The target was an amidohydrolase-related domain-containing protein from Streptomyces capitiformicae.

Target sequence: MRTVKPRPAHQAASESIHIHSAGCYSDRETYSEHFVTEESIAILAMLRSEVFTDFPSLRVMISHGGGSVPYQVGRWQAEVLHPGLGGNPDSERFETSLRRFWFDTVLHYPPSLELLLKLVGPDRVLFGTEKPGSGSAPNPETGLDFDDIKPVIEGFDFLTDADRKAVFEDNARAFFPGLKNHLA

Starting minibinder: SMSVNVIINIKLKPGADMDDLLRRIYRTIREIKRKYPNADIDIIISPVPGDDDDPDPIDIDVDVFIN

In silico complex, binder last:
Amino acid sequence: MRTVKPRPAHQAASESIHIHSAGCYSDRETYSEHFVTEESIAILAMLRSEVFTDFPSLRVMISHGGGSVPYQVGRWQAEVLHPGLGGNPDSERFETSLRRFWFDTVLHYPPSLELLLKLVGPDRVLFGTEKPGSGSAPNPETGLDFDDIKPVIEGFDFLTDADRKAVFEDNARAFFPGLKNHLA
Amino acid sequence: SMSVNVIINIKLKPGADMDDLLRRIYRTIREIKRKYPNADIDIIISPVPGDDDDPDPIDIDVDVFIN
Repeated sequence: MRTVKPRPAHQAASESIHIHSAGCYSDRETYSEHFVTEESIAILAMLRSEVFTDFPSLRVMISHGGGSVPYQVGRWQAEVLHPGLGGNPDSERFETSLRRFWFDTVLHYPPSLELLLKLVGPDRVLFGTEKPGSGSAPNPETGLDFDDIKPVIEGFDFLTDADRKAVFEDNARAFFPGLKNHLA
Repeated sequence: SMSVNVIINIKLKPGADMDDLLRRIYRTIREIKRKYPNADIDIIISPVPGDDDDPDPIDIDVDVFIN
């Protein structure tokens, strides 16, 4: 069955606190949230596997700026070092591990773009939008659409000209060596 | 030219099992390397809406570029 069932907790009598929290999903919320949830879990699953050790030249690109993982990086950094959670003080730092991936810029929010760029470095970020798409709504604060992010990235003063060239051009050419300008 | 580039496009629908995803990634990479031992392999992981006509939550499509 493809349709997500309506959650009974929103239309029914109050459930217990535990069930009530789990029961707060609608079709619309489940649909939108799965996009970031599935790719976030995929990042974590691949990093817990041996896939990058077994195939050291493998390159993997994740949409939506890596989902929730860059935002929650401190949690994952603590867990990989935590002996009680199966971690090891000698483990690779999680932020280093994230550099096994490439990330697009489909984030629609300047602070999130800045976080991603500072966290993984501009050499792991490929400019991309979903335009036109869900981000193609006018932002009343800027007069641009939320997905008009090229000027945002161009305006970050912590990036050099070489960094901007990497994000807008070089990384895509490196990742897709047979295809010119397909990400521009 | 004898270079081979392969793009593995993975579309994740709701409910994808990550153990199954990893098994499929390994199988796909090994099949590619059997045919093209020196292929450069790139994976693109993208979430997509579910599909009533296909209950498999993992859709894999392989593009091979020989240059």

Every structure and effect on binding described here came from computation, with nothing measured by experiment.

The first mutant, K13→F + D51→L, was predicted to bind far worse than the starting design. Binder position 13 only grazed the target's H34 and E38 with either side chain, and position 51 never made a lasting contact. The contacts did not explain the drop, though trading two loop charges for greasy groups may have unsettled the binder itself. The starting sequence remained the working design.

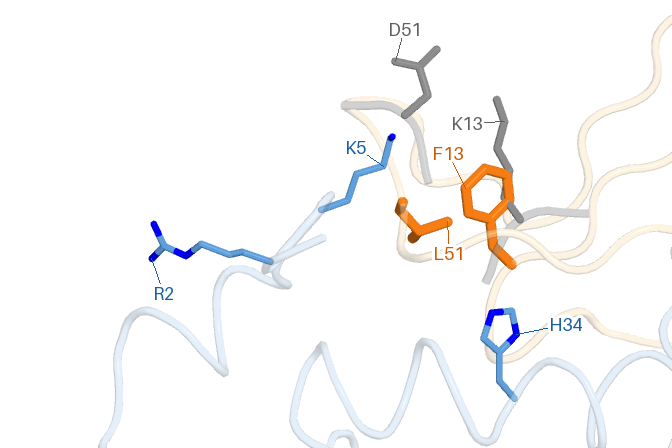
K13→F + D51→L with target R2, K5 and H34; close-ups show old side chains in gray, new ones in orange and target residues in blue. Throughout, dashed lines are the polar contacts of just the one model drawn; some don't hold up in repeat predictions, and the text doesn't count them.

N5→M + I7→F + I45→Y + S46→K scored far below the working design, and could not be placed reliably on the target. Originally, the binder's N5 and I7 had rested on target P177 and F176, while I45 lay against V60 and I62 and S46 hydrogen-bonded to S63. Since I45 also paired its backbone with target M61, bulkier side chains may have pried that strand away.

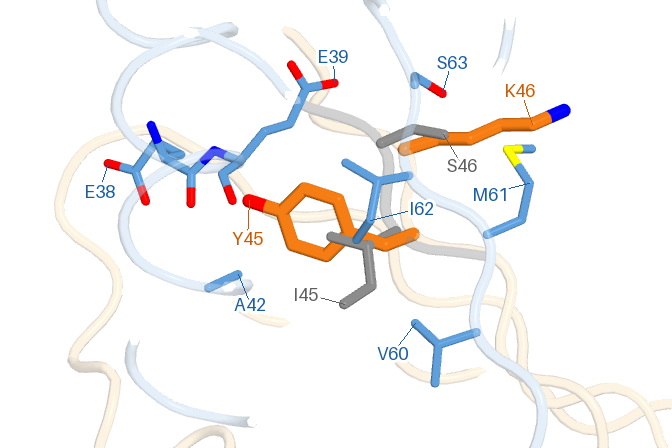
I45→Y + S46→K with target V60, M61, I62 and S63.

The calculation strongly disfavored A16→H + I29→W + R30→F. The new H16 hydrogen-bonded to target E38 and F30 leaned on F55, but W29 kept only F55 of isoleucine's two partners, losing L58. The binder's I41 also lost its backbone hydrogen bond with target R59. Two large rings may have crowded this part of the binder's helix, outweighing the added contacts.

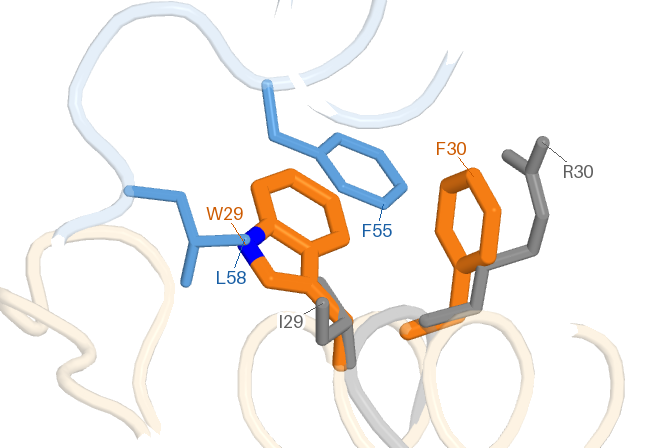
I29→W + R30→F with target F55 and L58.

L12→V + P49→G was expected to be a weaker binder. Valine preserved leucine's contact with target E38, whereas glycine hardly reached Y31 and F35, the target rings that proline had rested against. Lost packing or a floppier loop could have been responsible, but a cost from shortening residue 12 could not be excluded.

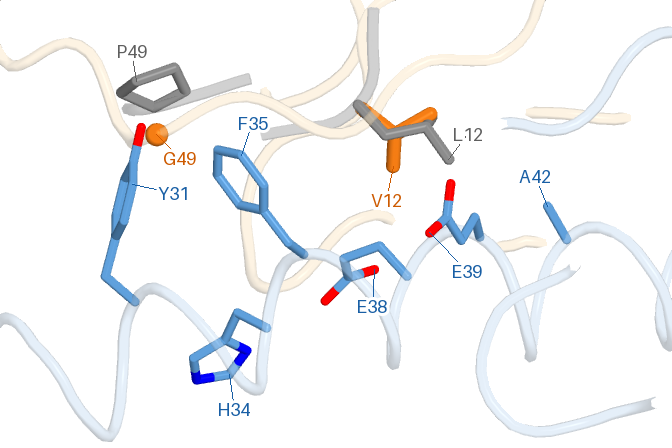
L12→V + P49→G with target Y31, F35 and E38.

Y26→M + D42→E + I43→T + P47→E was predicted to diminish binding sharply, and no dependable complex emerged. All four original residues had been engaged with the target: Y26 with V51, D54 and F55, D42 with R59 and F175, I43 with L58 and V60, and P47 with F35, E39 and H64. Plausible liabilities included a polar threonine on a hydrophobic patch and a new negative charge beside target E39.

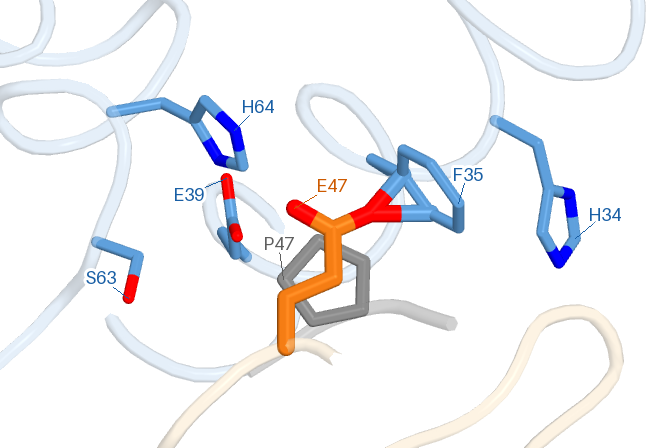
P47→E with target F35, E39 and H64.

Y26→F + R30→K + P49→F scored below the working design. F26 still lay against the target, but without the hydroxyl it lost tyrosine's hydrogen bonds to D54 and the backbone of V51. K30 settled on target F55 and F49 kept proline's partners, while binder I7 slipped off target F176. The missing hydrogen bonds offered a likely, though untested, explanation.

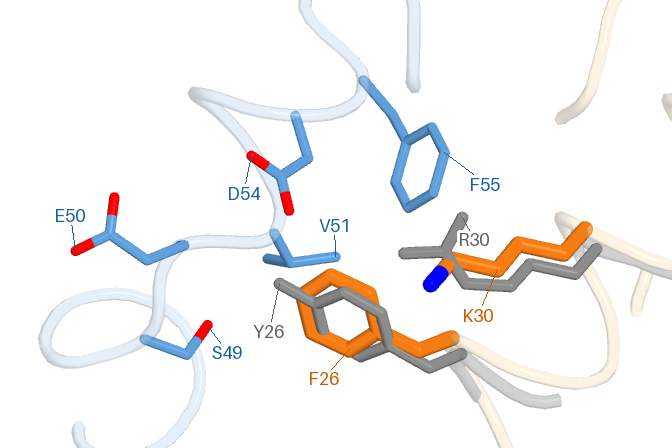
Y26→F + R30→K with target E50, V51, D54 and F55.

With L12→V + D42→M + I43→R, the design was predicted to bind much worse, and its position on the target became uncertain. Methionine could not supply aspartate's salt bridge to target R59. Perhaps more seriously, arginine brought a long, charged side chain to the spot where isoleucine had fitted against the target's nonpolar L58 and V60.

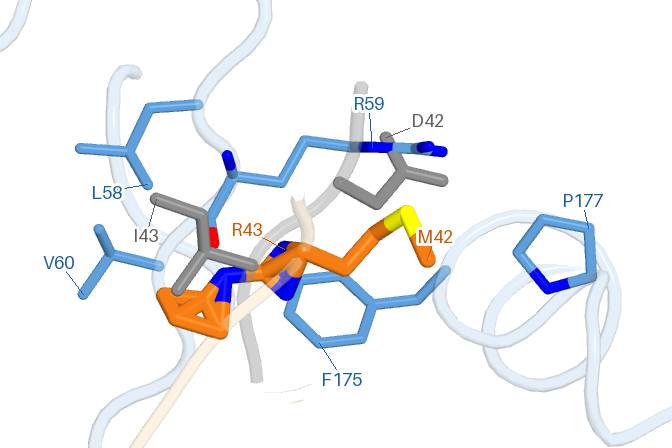
D42→M + I43→R with target L58, R59, V60 and F175.

L22→I + D42→E was predicted to bind better, and became the working design. I22 touched the same target residues as leucine, A45, M46 and S49, and E42 retained both the contact with F175 and the salt bridge to R59. The visible gain was nearby, where binder D40 formed its own salt bridge to R59. The longer glutamate may have let both acids engage that arginine, although I22 could also have contributed.

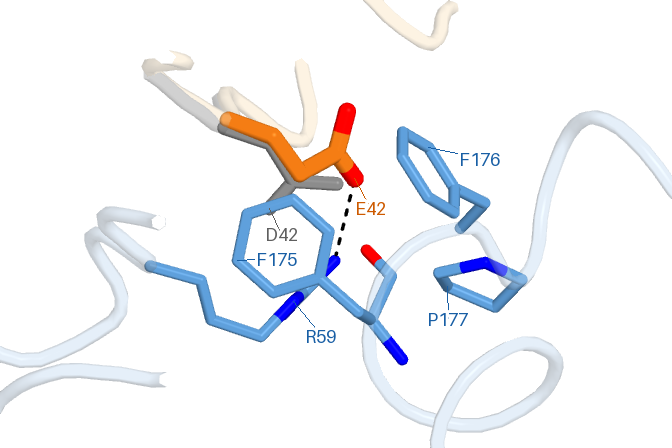
D42→E with target R59, F175, F176 and P177.

K13→R + S46→A scored about level with the new working design and was not kept. Residue 13 stayed at the fringe of the interface. Alanine gave up serine's hydrogen bond to target S63, and the backbone of binder V48 lost its bond to target H34, suggesting that neither bond was essential.

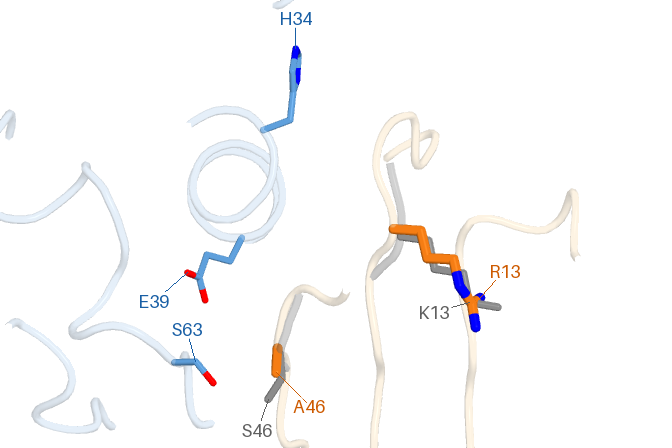
K13→R + S46→A with target H34, E39 and S63.

L12→S + P14→I + G15→M + P47→L was heavily disfavored by the calculation, which found no trustworthy binding arrangement. Previously, binder L12 and the backbone of G15 had engaged target E38, P14 had touched H34, and P47 had sat against F35, E39 and H64. Proline and glycine strongly influence backbone shape, so these replacements may have distorted the binder where it met this target helix.

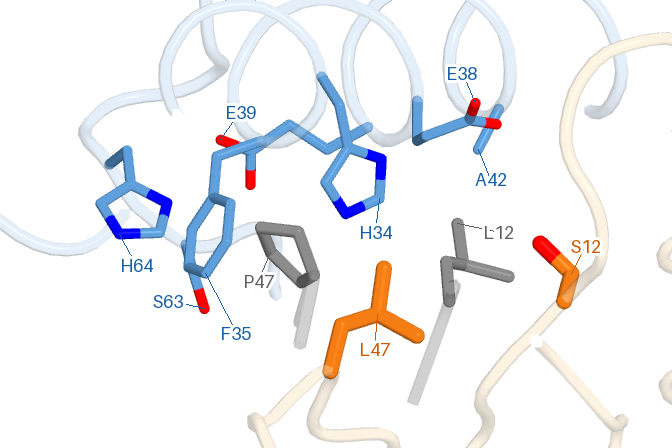
L12→S + P47→L, with the mutant overlaid on the earlier design's pose, and target F35, E38, E39 and H64.

K33→L + E42→V + P49→D + F65→D was predicted to boost binding, and all four replacements were carried forward. V42 surrendered the salt bridge but still lay against target R59 and F175, and also reached P177, as did binder N5, I7 and D40. L33 stayed on target F55, D49 kept only Y31, and D65 lost phenylalanine's contacts with L179 and H182. Binder I41 lost its backbone bond with R59, so that bond appeared dispensable. Closer packing around P177 may have outweighed these losses, with D40 still countering the arginine's charge.

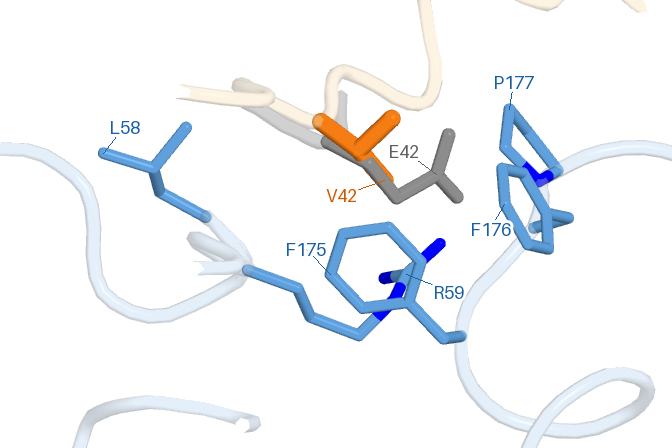
E42→V with target R59, F175 and P177.

I22→T + D40→A + I41→V was expected to be a far weaker binder than this working design. Each new side chain was smaller and made only glancing contact. T22 lost the packing on target A45, M46 and S49, A40 the salt bridge to R59, and V41 the fit against L58. Binder I7 also left target P177. The damage probably reflected several of these losses together.

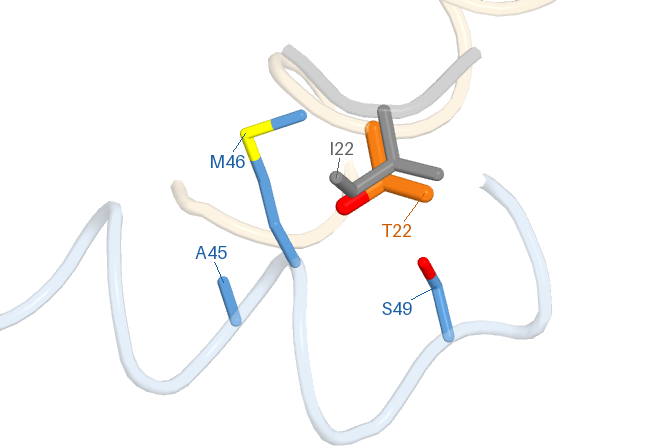
I22→T with target A45, M46 and S49.

I7→L + I43→E + N67→Q scored far below the working design and yielded no convincing placement. Binder I7 had touched target P177, and N67 had no regular partner. Suspicion fell mainly on E43, because burying a carboxylate against target L58 and V60 would strip away its water without offering a compensating interaction.

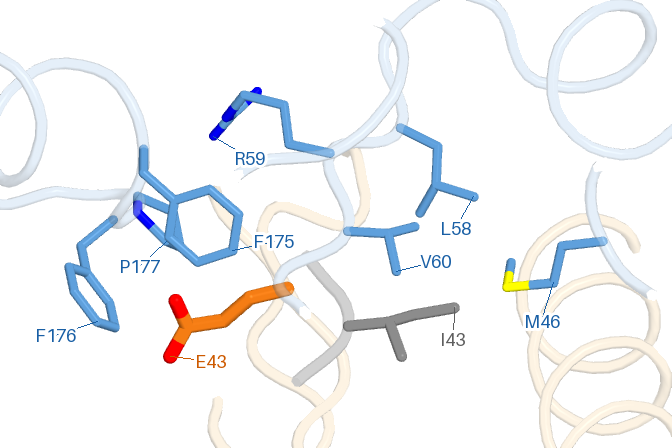
I43→E, with the mutant overlaid on the earlier design's pose, and target M46, L58, R59 and V60.

L21→M + D40→E + D49→F left predicted binding essentially unchanged, so the working design stood. E40 preserved the salt bridge to target R59, M21 closed in on A42, F49 added F35, and binder I44 gained target M61. Either acid seemed acceptable at position 40, and the extra hydrophobic contacts brought no evident net benefit.

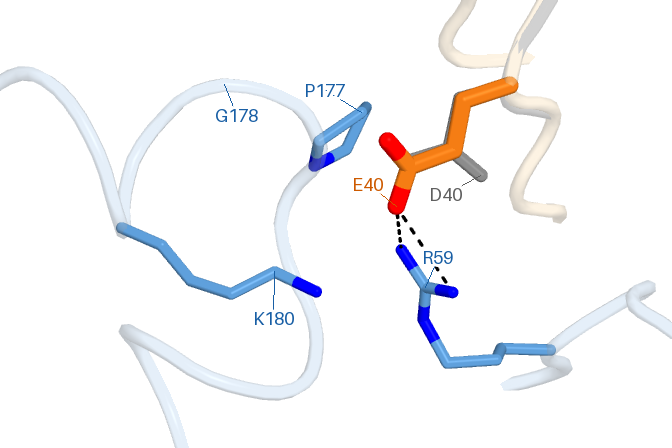
D40→E with target R59 and P177.

D40→G + I43→Y was predicted to bind far worse. Glycine removed the salt bridge to target R59, and the binder sat differently on the target. Y43 lay against E39, A42 and I62 instead of L58 and V60, and its backbone paired with M61 and S63 instead of R59 and M61. The strand had apparently slid along its partner, perhaps because tyrosine was too large for isoleucine's niche.

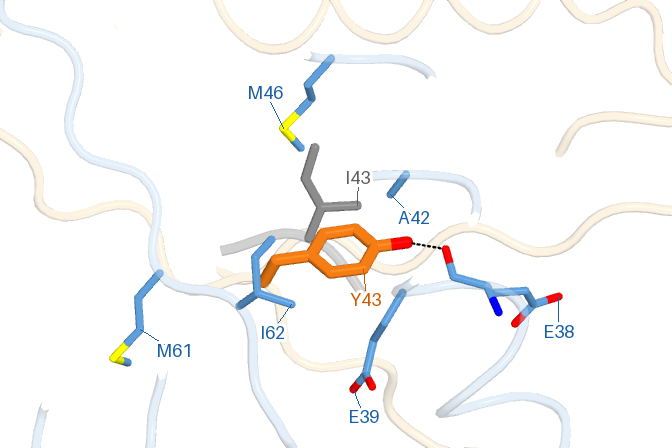
I43→Y, with the old binder overlaid on the new pose, and target E39, A42, M61 and I62.

The calculation favored A16→V + Y26→R + P47→G, and these replacements were kept. R26 traded tyrosine's hydrogen bonds and contact with target F55 for a salt bridge to D54, while staying against V51. V16 pressed on target E38, which alanine had only brushed, and G47 exchanged proline's packing for a backbone hydrogen bond to E39. Binder R30, I44 and D49 gained target F55, M61 and F35, respectively, while I45 lost A42. Pairing arginine with an acid was a plausible source of the gain, but no replacement was tested alone.

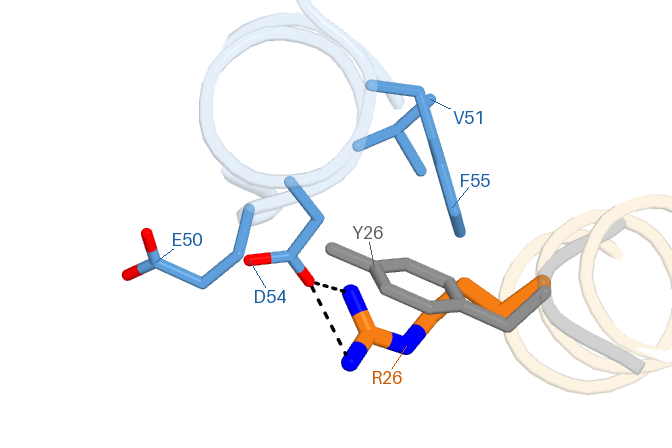
Y26→R with target E50, V51, D54 and F55.

That mutant was the best design overall and was predicted to bind far better than the start, with a confidently modelled interface. It carried A16→V + L22→I + Y26→R + K33→L + D42→V + P47→G + P49→D + F65→D.

Final sequence: SMSVNVIINIKLKPGVDMDDLIRRIRRTIREILRKYPNADIVIIISGVDGDDDDPDPIDIDVDVDIN

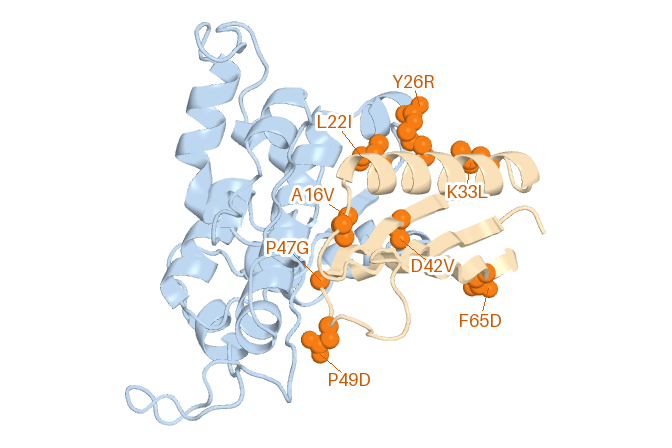
The final complex, with the target in pale blue, the binder in pale orange and side chains that differ from the start as orange spheres.

Taken together, the predictions favored a binder strand paired with target R59 to S63 through the backbones of I43 and I45, whose side chains covered L58, V60 and I62. Position 43 appeared to need a medium-sized aliphatic residue: every mutant with threonine, arginine, glutamate or tyrosine there fared far worse, though each had other replacements. Nearby, the better designs combined an acid at binder position 40, facing target R59, with valine at 42 against F175 and P177. Proline or glycine suited position 47, while glutamate and leucine appeared only in strongly disfavored mutants.

Along the binder's helix, the predictions favored nonpolar side chains at 18, 22, 25 and 29, covering target I41, A42, A45, M46, F55 and L58. Position 26 did best with a residue able to bond to target D54, arginine or tyrosine. The binder's L12, P14 and G15, facing target H34 and E38, were retained throughout, whereas position 49 showed no consistent preference and the hydroxyl of S46 seemed optional. The calculations argued against charge or bulky rings at the center of the paired strand, against trimming the side chains at 22, 40 and 41 together, and against assuming that added hydrophobic contact alone would improve a design.